The starting design was a 118-residue nanobody that sat against a bacterial BrnT family toxin using all three CDRs and part of its framework.

Target sequence: MARARFEWDSKKDEGNPEKHGVSFARAQFAFADPHRVIAEDIQHSSDERRHYCFGWVDGGILTVRFTFRNDVIRIFGAGYWRKGRRIYERENKIHRRASRRPQGYS

Starting nanobody: QWQLVESGGGLVQAGGSLRLSCTASGFTSDDYLTGWYRQTAGNEREWVAFILISGVRDYADSVKGRFTISRDNAKNTVYLQMNSLKPEDTAVYYCATTGLWYQGWDSWGQGTPVTVSS

Modelled complex:
Amino acid sequence: MARARFEWDSKKDEGNPEKHGVSFARAQFAFADPHRVIAEDIQHSSDERRHYCFGWVDGGILTVRFTFRNDVIRIFGAGYWRKGRRIYERENKIHRRASRRPQGYS
Amino acid sequence: QWQLVESGGGLVQAGGSLRLSCTASGFTSDDYLTGWYRQTAGNEREWVAFILISGVRDYADSVKGRFTISRDNAKNTVYLQMNSLKPEDTAVYYCATTGLWYQGWDSWGQGTPVTVSS
Repeated sequence: MARARFEWDSKKDEGNPEKHGVSFARAQFAFADPHRVIAEDIQHSSDERRHYCFGWVDGGILTVRFTFRNDVIRIFGAGYWRKGRRIYERENKIHRRASRRPQGYS
Repeated sequence: QWQLVESGGGLVQAGGSLRLSCTASGFTSDDYLTGWYRQTAGNEREWVAFILISGVRDYADSVKGRFTISRDNAKNTVYLQMNSLKPEDTAVYYCATTGLWYQGWDSWGQGTPVTVSS
């Protein structure tokens, strides 16, 4: 059974907390949100498919940019961006209590 | 046929310990995230802990420092070690798994009851 691993470029990670307020190590937690939304970045998926994961991390909805290949999740960007929050909220609206947010990871 | 089976529940005195197991039987290709939840009668399920396939994990504040989640990949089993148990930990405990590309939980176990007596 293949199992996913996380990896990233350490130099990109070193700068990400200063610019965007989150490390890639923390960005892994978006994948632990069972209500996470995964979408392909069609505009930037030329030779390698690029994706977004929108998930709840540290009191906000984090946008994580990643590729997935050979059971490896490679994170190359992460930030708390308003567009990602709107996508998460839209995709998780179910016409029964749509604005309810998880406490923990419900 | 693929199933999750919880085990390890029972009756224990306050201050005691239990180890719960969540074992996948059959093929389990979609278990990138495993979570533990608990439920008391008349209440919604409460999240307890999660573990990603990578080993990244976290806990609800009410159990942090007392409970430890771990994974044994060779046995397809996730464990919840529950130490310093309190009467308020009394609940039916459920495990659940999901794959990378799914929204929500893909599979749940049947539940294993835990009673902590004072």

The structures and binding outcomes described here were all predicted by computation, not measured. Residues are numbered sequentially along each chain, rather than by an antibody scheme.

CDR1 and CDR2 lay against the target's N-terminal residues R3, A4 and F6 and its helical residues F29 and A32. CDR3 set L100 and W101 on a largely hydrophobic surface around target I38 and F68, while its backbone hydrogen-bonded to target P34 and R36. Framework residues Y37 and W47 met the toxin's C-terminal tail. Each mutant was compared with its parent, the best design up to that point.

## Mutant 1: T28I and V56P

The verdict on T28I with V56P was impaired predicted binding, and neither was kept. In the parent, CDR1's T28 had no stable target contact, while CDR2's V56 rested on target F29. The mutant could not be placed reliably. Proline may have distorted CDR2, but the two mutations were not separated.

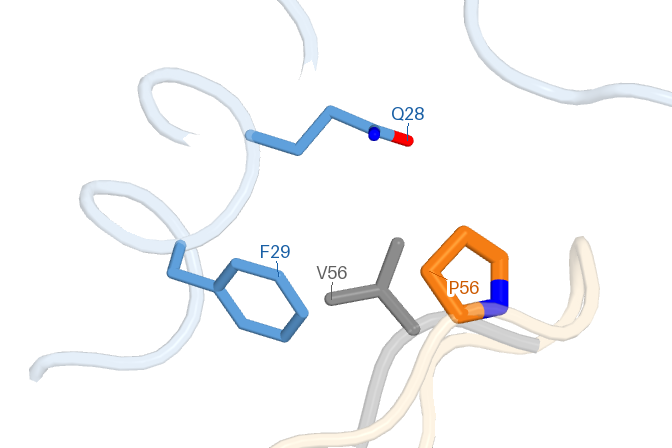
V56P beside target Q28 and F29, with the old side chain gray, the new one orange and target residues blue. Here and below, any dashes link polar atoms that lie close in one sampled model; some don't hold up in repeat predictions, and the text doesn't count them.

## Mutant 2: Y32F

Next came Y32F, which greatly helped predicted binding and was carried forward. This CDR1 tyrosine had touched only target A4, whereas phenylalanine also reached F6, F31, R36 and I73. Shedding the hydroxyl probably let the ring settle among nonpolar groups without burying a polar atom. Binder Y37 and Q103 also gained hydrogen bonds to the backbone of target G104 and H35, respectively.

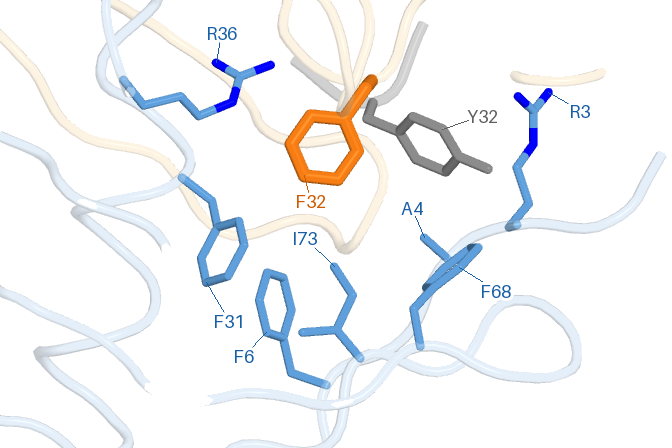
Y32F among target R3, A4, F6, F31, R36, F68 and I73.

## Mutant 3: F50K and L52R

F50K with L52R gave a large loss in predicted affinity, so the parent stayed. In CDR2, F50 had lain against target F29, A32 and Y105, and L52 against target F6, F31 and A32. No dependable pose emerged afterwards. Burying positive charges on this greasy patch was probably costly, although neither mutation could be blamed alone.

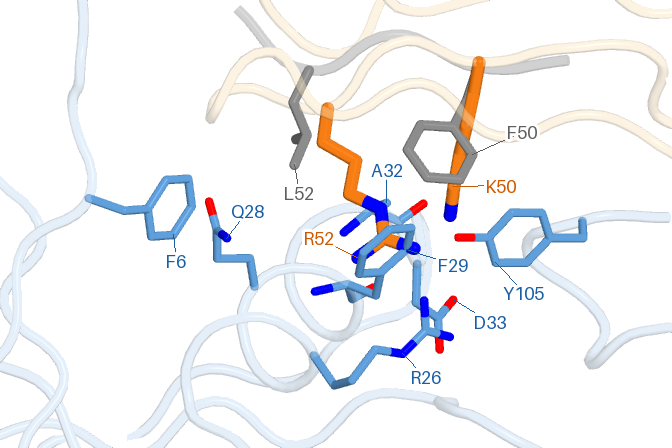
L52R and F50K laid onto the parent's pose, near target residues including F6, F29, A32 and Y105.

## Mutant 4: L33D

The binder carrying L33D fell far short of the parent in predicted binding. The CDR1 leucine had covered target A32 and P34, and with aspartate the binding arrangement became uncertain. Neither of those target side chains can pair with a carboxylate, which may explain the loss.

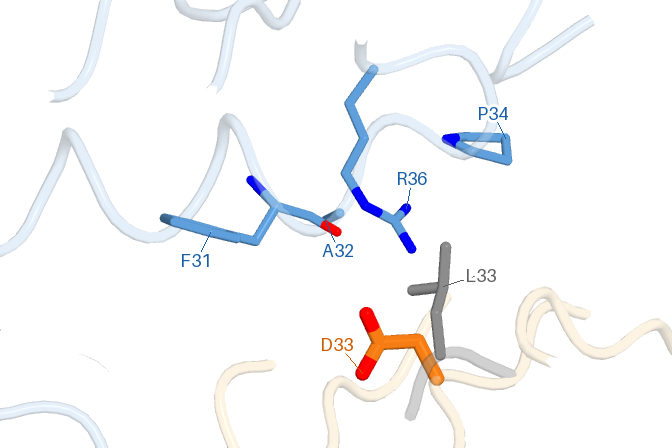
L33D overlaid on the parent's pose, with target F31, A32, P34 and R36.

## Mutant 5: I53S

I53S seemed to hurt modelled binding badly and was set aside. I53, in CDR2, had leaned on target R3, and the serine mutant had no trustworthy placement. Isoleucine can cover the aliphatic part of an arginine, but that contact alone did not explain so large a drop in this parent.

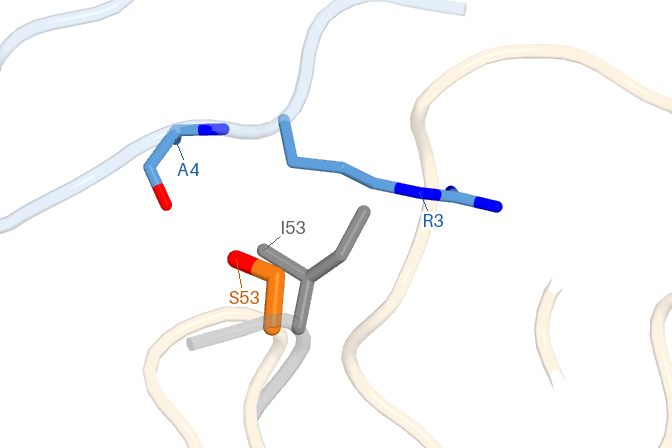
I53S superimposed on the parent's pose, beside target R3 and A4.

## Mutant 6: L33Y

The bottom line on L33Y was poorer predicted binding. Tyrosine kept leucine's contacts with target A32 and P34, and binder V56 picked up target F6. However, the hydrogen bonds from binder Y37 and Q103 disappeared, as did the contact of binder W47 with target Y105. The larger ring may have been accommodated at the expense of contacts elsewhere.

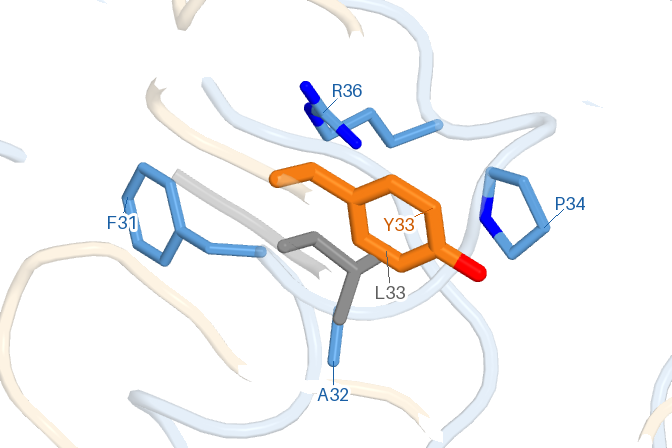
L33Y with target F31, A32, P34 and R36.

## Mutant 7: L33V

For L33V, the predicted verdict was a weaker binder. Valine still touched target A32 but no longer P34, and the nanobody shifted. Binder Y37 lost its hydrogen bond to target G104, while binder W47 and F50 came off target Y105. A shorter, β-branched side chain apparently supported the overall seating less well than leucine.

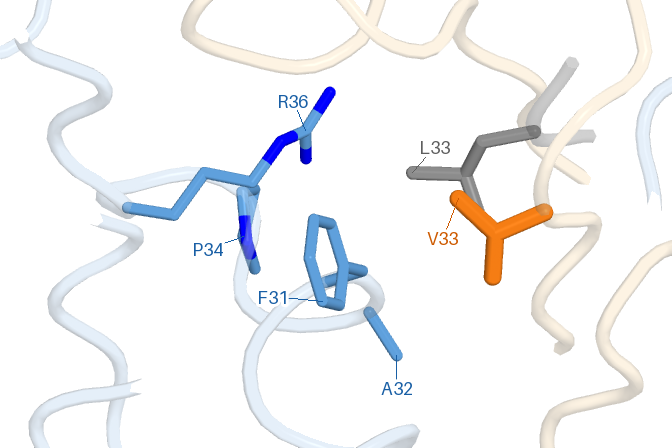
L33V beside target F31, A32, P34 and R36.

## Mutant 8: Y102F

Then there was Y102F, which helped predicted binding and joined Y32F in the parent. The CDR3 tyrosine had only grazed target R36, whereas the phenylalanine residue hydrogen-bonded to it through its own backbone. Binder L33 meanwhile lost target P34. Since the new bond did not involve the ring, the benefit was probably indirect, perhaps a better seating of the loop.

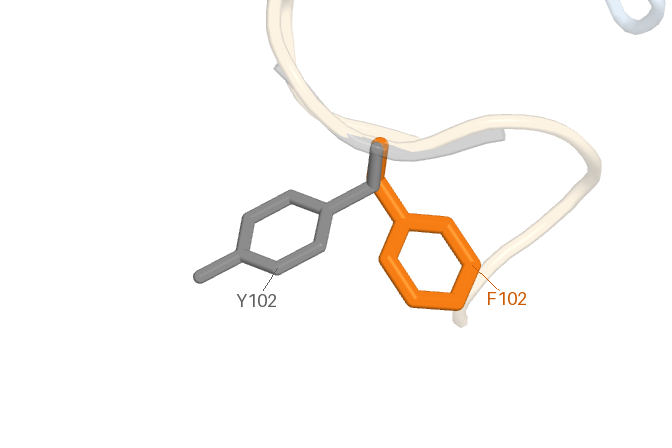
Y102F, with no target residue near enough to be drawn.

## Mutant 9: I53N and G104F

Combining I53N with G104F led to a steep fall in predicted affinity. Binder I53 had contacted target R3 and A4, and G104 in CDR3 had shared a main-chain hydrogen bond with target P34. Both replacements merely brushed the target in a shifted pose, and binder F102 lost its bond to target R36. CDR3 may have needed glycine's small size or flexibility, but that mutation was not tested alone.

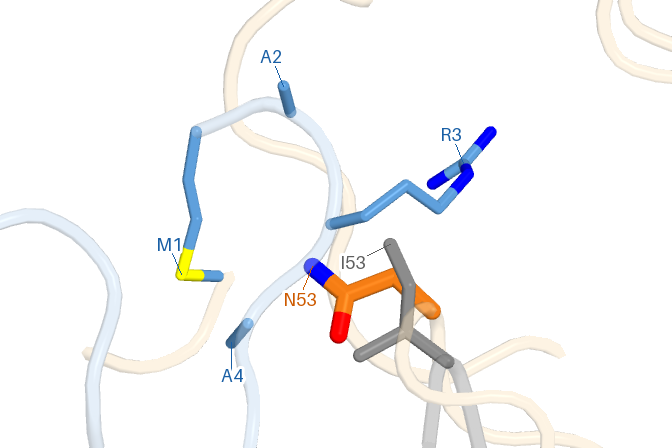
I53N near target M1, A2, R3 and A4.

## Mutant 10: F32D and V56G

With F32D and V56G, the binder greatly underperformed its parent in the prediction. Binder F32 had nestled among target A4, F6, F31 and I73, and V56 against target Q28 and F29. No convincing complex remained. One mutation put charge into a nonpolar site and the other removed a side chain, so either could have done the damage.

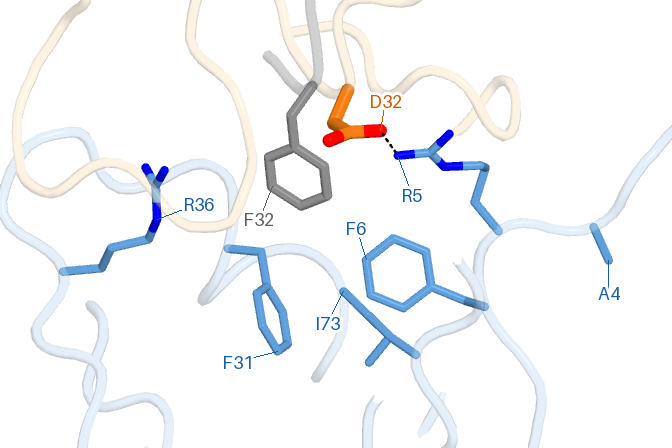
F32D among target A4, R5, F6, F31, R36 and I73.

## Mutant 11: L33D

L33D, now in the parent containing F102, appeared to hurt predicted binding severely. Here the leucine had touched only target A32, yet aspartate again left the nanobody without a reliable position. Even a modest nonpolar contact can apparently mark a place where an acidic group is poorly tolerated.

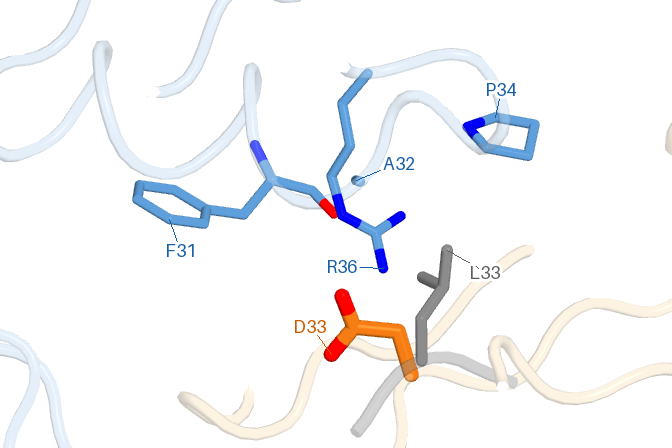
L33D laid onto the parent's pose, near target F31, A32, P34 and R36.

## Mutant 12: L52V

The upshot of L52V was much poorer predicted binding. In CDR2, leucine had spanned target F6, Q28, F31 and A32, but valine reached only A32. Binder F32 also lost target F6, and binder F50 lost target F29, although L33 regained target P34. Hydrophobicity alone seemed insufficient without leucine's reach.

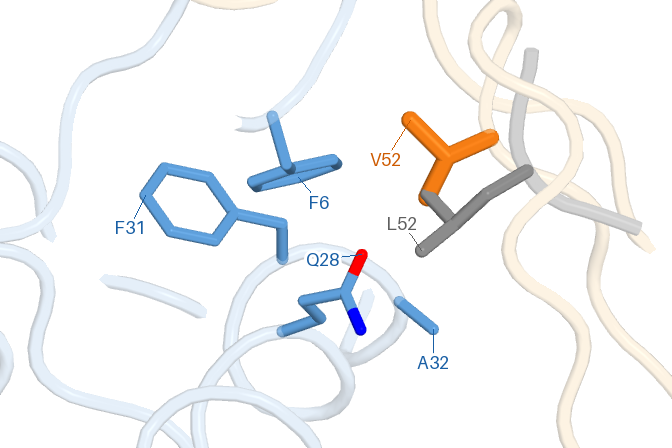
L52V with target F6, Q28, F31 and A32.

## Mutant 13: S54V

The computed verdict on S54V was a roughly equivalent binder, and serine stayed. This CDR2 residue had touched target F6, and valine added target A4 and R5. In exchange, binder F32, L52 and I53 lost target F6, F31 and A4, respectively. The gains and losses plausibly cancelled.

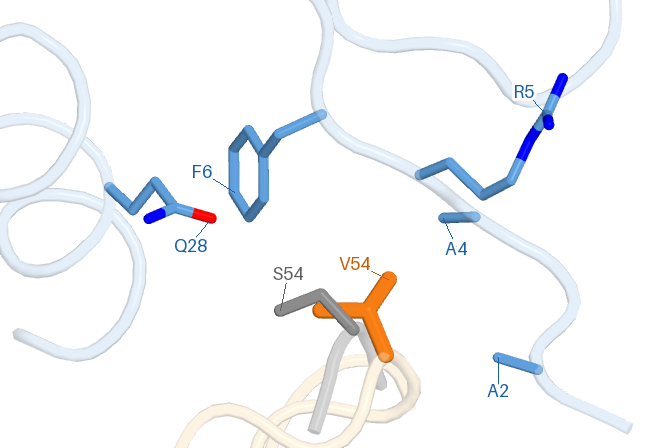
S54V beside target A2, A4, R5, F6 and Q28.

## Mutant 14: L52F and Q103S

Next was L52F with Q103S, which hurt predicted binding greatly. Binder F52 kept target F6, F31 and A32 and exchanged Q28 for F29, but the pose moved. In CDR3, Q103 had hydrogen-bonded to target N92 and the backbone of H35, whereas serine made only glancing contacts. Crowding by the ring, loss of the glutamine's bonds, or both could have been responsible.

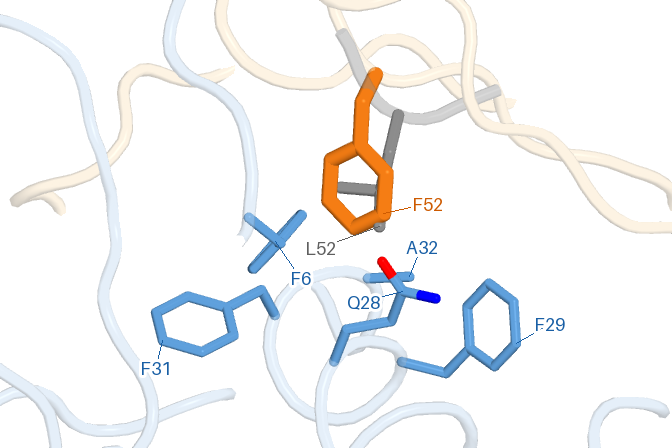
L52F among target F6, Q28, F29, F31 and A32.

## Mutant 15: I53S and V56L

I53S with V56L produced a gain in predicted affinity, and both were carried forward. S53 stayed against target R3 and replaced isoleucine's packing against target A4 with a hydrogen bond to that residue's backbone. Binder S54 gained a main-chain bond to A4 too, although F32 lost target F6. L56, like valine, contacted target Q28 and F29.

I53S alone had fared very badly in an earlier parent. Its effect therefore seemed to depend on context, perhaps on L56 or F102, and neither new mutation could take sole credit.

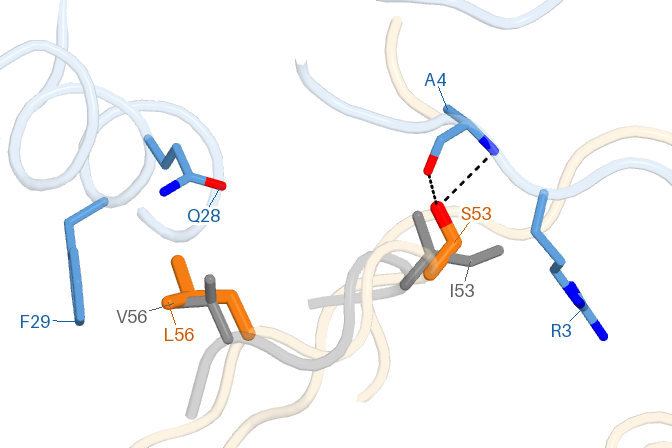
I53S and V56L with target R3, A4, Q28 and F29.

## Mutant 16: G99R

The binder bearing G99R trailed far behind the parent in predicted binding. The backbone of this CDR3 glycine had hydrogen-bonded to target R36, and the mutant found no well-defined pose. Arginine may have disturbed the loop's conformation or brought positive charge too close to that target arginine.

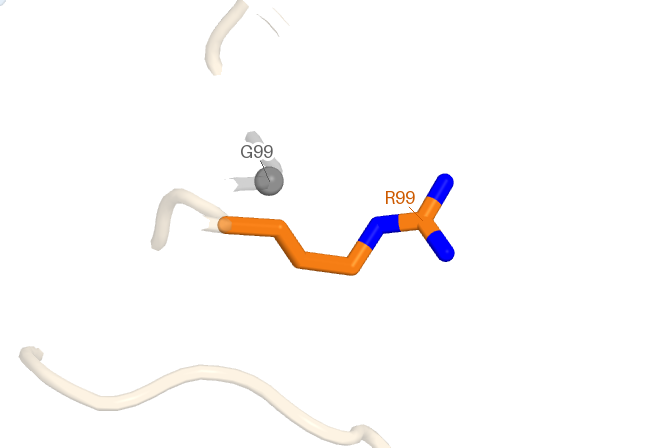
G99R, with no target residue close enough to appear.

## Mutant 17: W101Y

W101Y looked very damaging to modelled binding and was not kept. The CDR3 tryptophan had covered target I38, H51, F66 and F68, all in strands, while tyrosine retained only I38 and F68. The nanobody shifted, and its W47 and F50 lost target Y105. The smaller ring probably could not span the surface that the indole had.

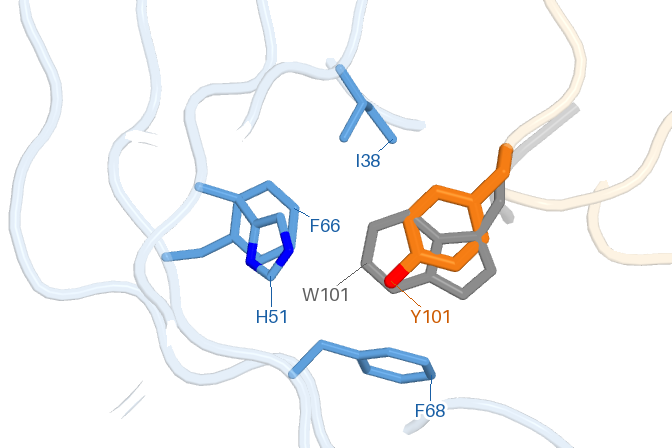
W101Y against target I38, H51, F66 and F68.

## The resulting design

The best design was mutant 15, carrying Y32F, I53S, V56L and Y102F. It was predicted to bind far better than the start, with a confidently modelled interface.

Final nanobody: QWQLVESGGGLVQAGGSLRLSCTASGFTSDDFLTGWYRQTAGNEREWVAFILSSGLRDYADSVKGRFTISRDNAKNTVYLQMNSLKPEDTAVYYCATTGLWFQGWDSWGQGTPVTVSS

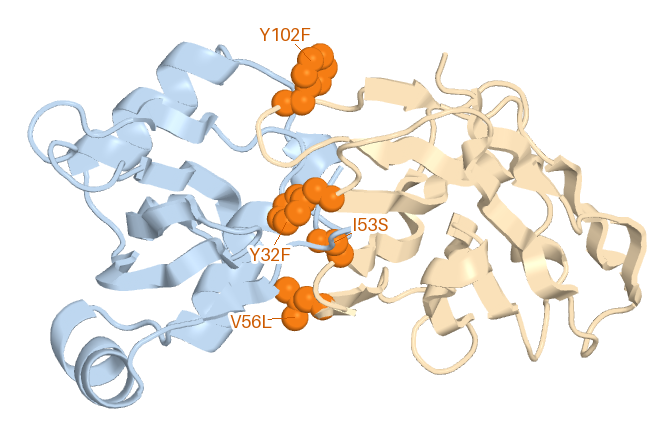
The whole final complex, with the target pale blue, the binder pale orange and side chains that differ from the start as orange spheres.

## What this target wanted

The predictions favored closely fitted hydrophobic side chains. That meant phenylalanine at binder position 32, against target F31 and I73, and tryptophan at 101, across the target's strands. Leucine suited binder positions 33 and 52, beside target A32, where shortening it to valine cost predicted affinity. Binder F50 and L100 also made broad nonpolar contacts, though neither was varied alone.

Around this core, the favored design relied on hydrogen bonds involving the backbone. Binder G99, L100 and F102 engaged target R36, while binder Q103 and G104 held target H35 and P34. Binder S53 and S54 bonded to target A4, but serine at 53 was favored only alongside L56 and F102. Binder position 54 accepted valine without benefit.

The predictions argued against aspartate or tyrosine at binder position 33, arginine at 99 and tyrosine at 101. Pairs of mutations that put charge into the hydrophobic core, or proline or glycine at binder position 56, were also disfavored.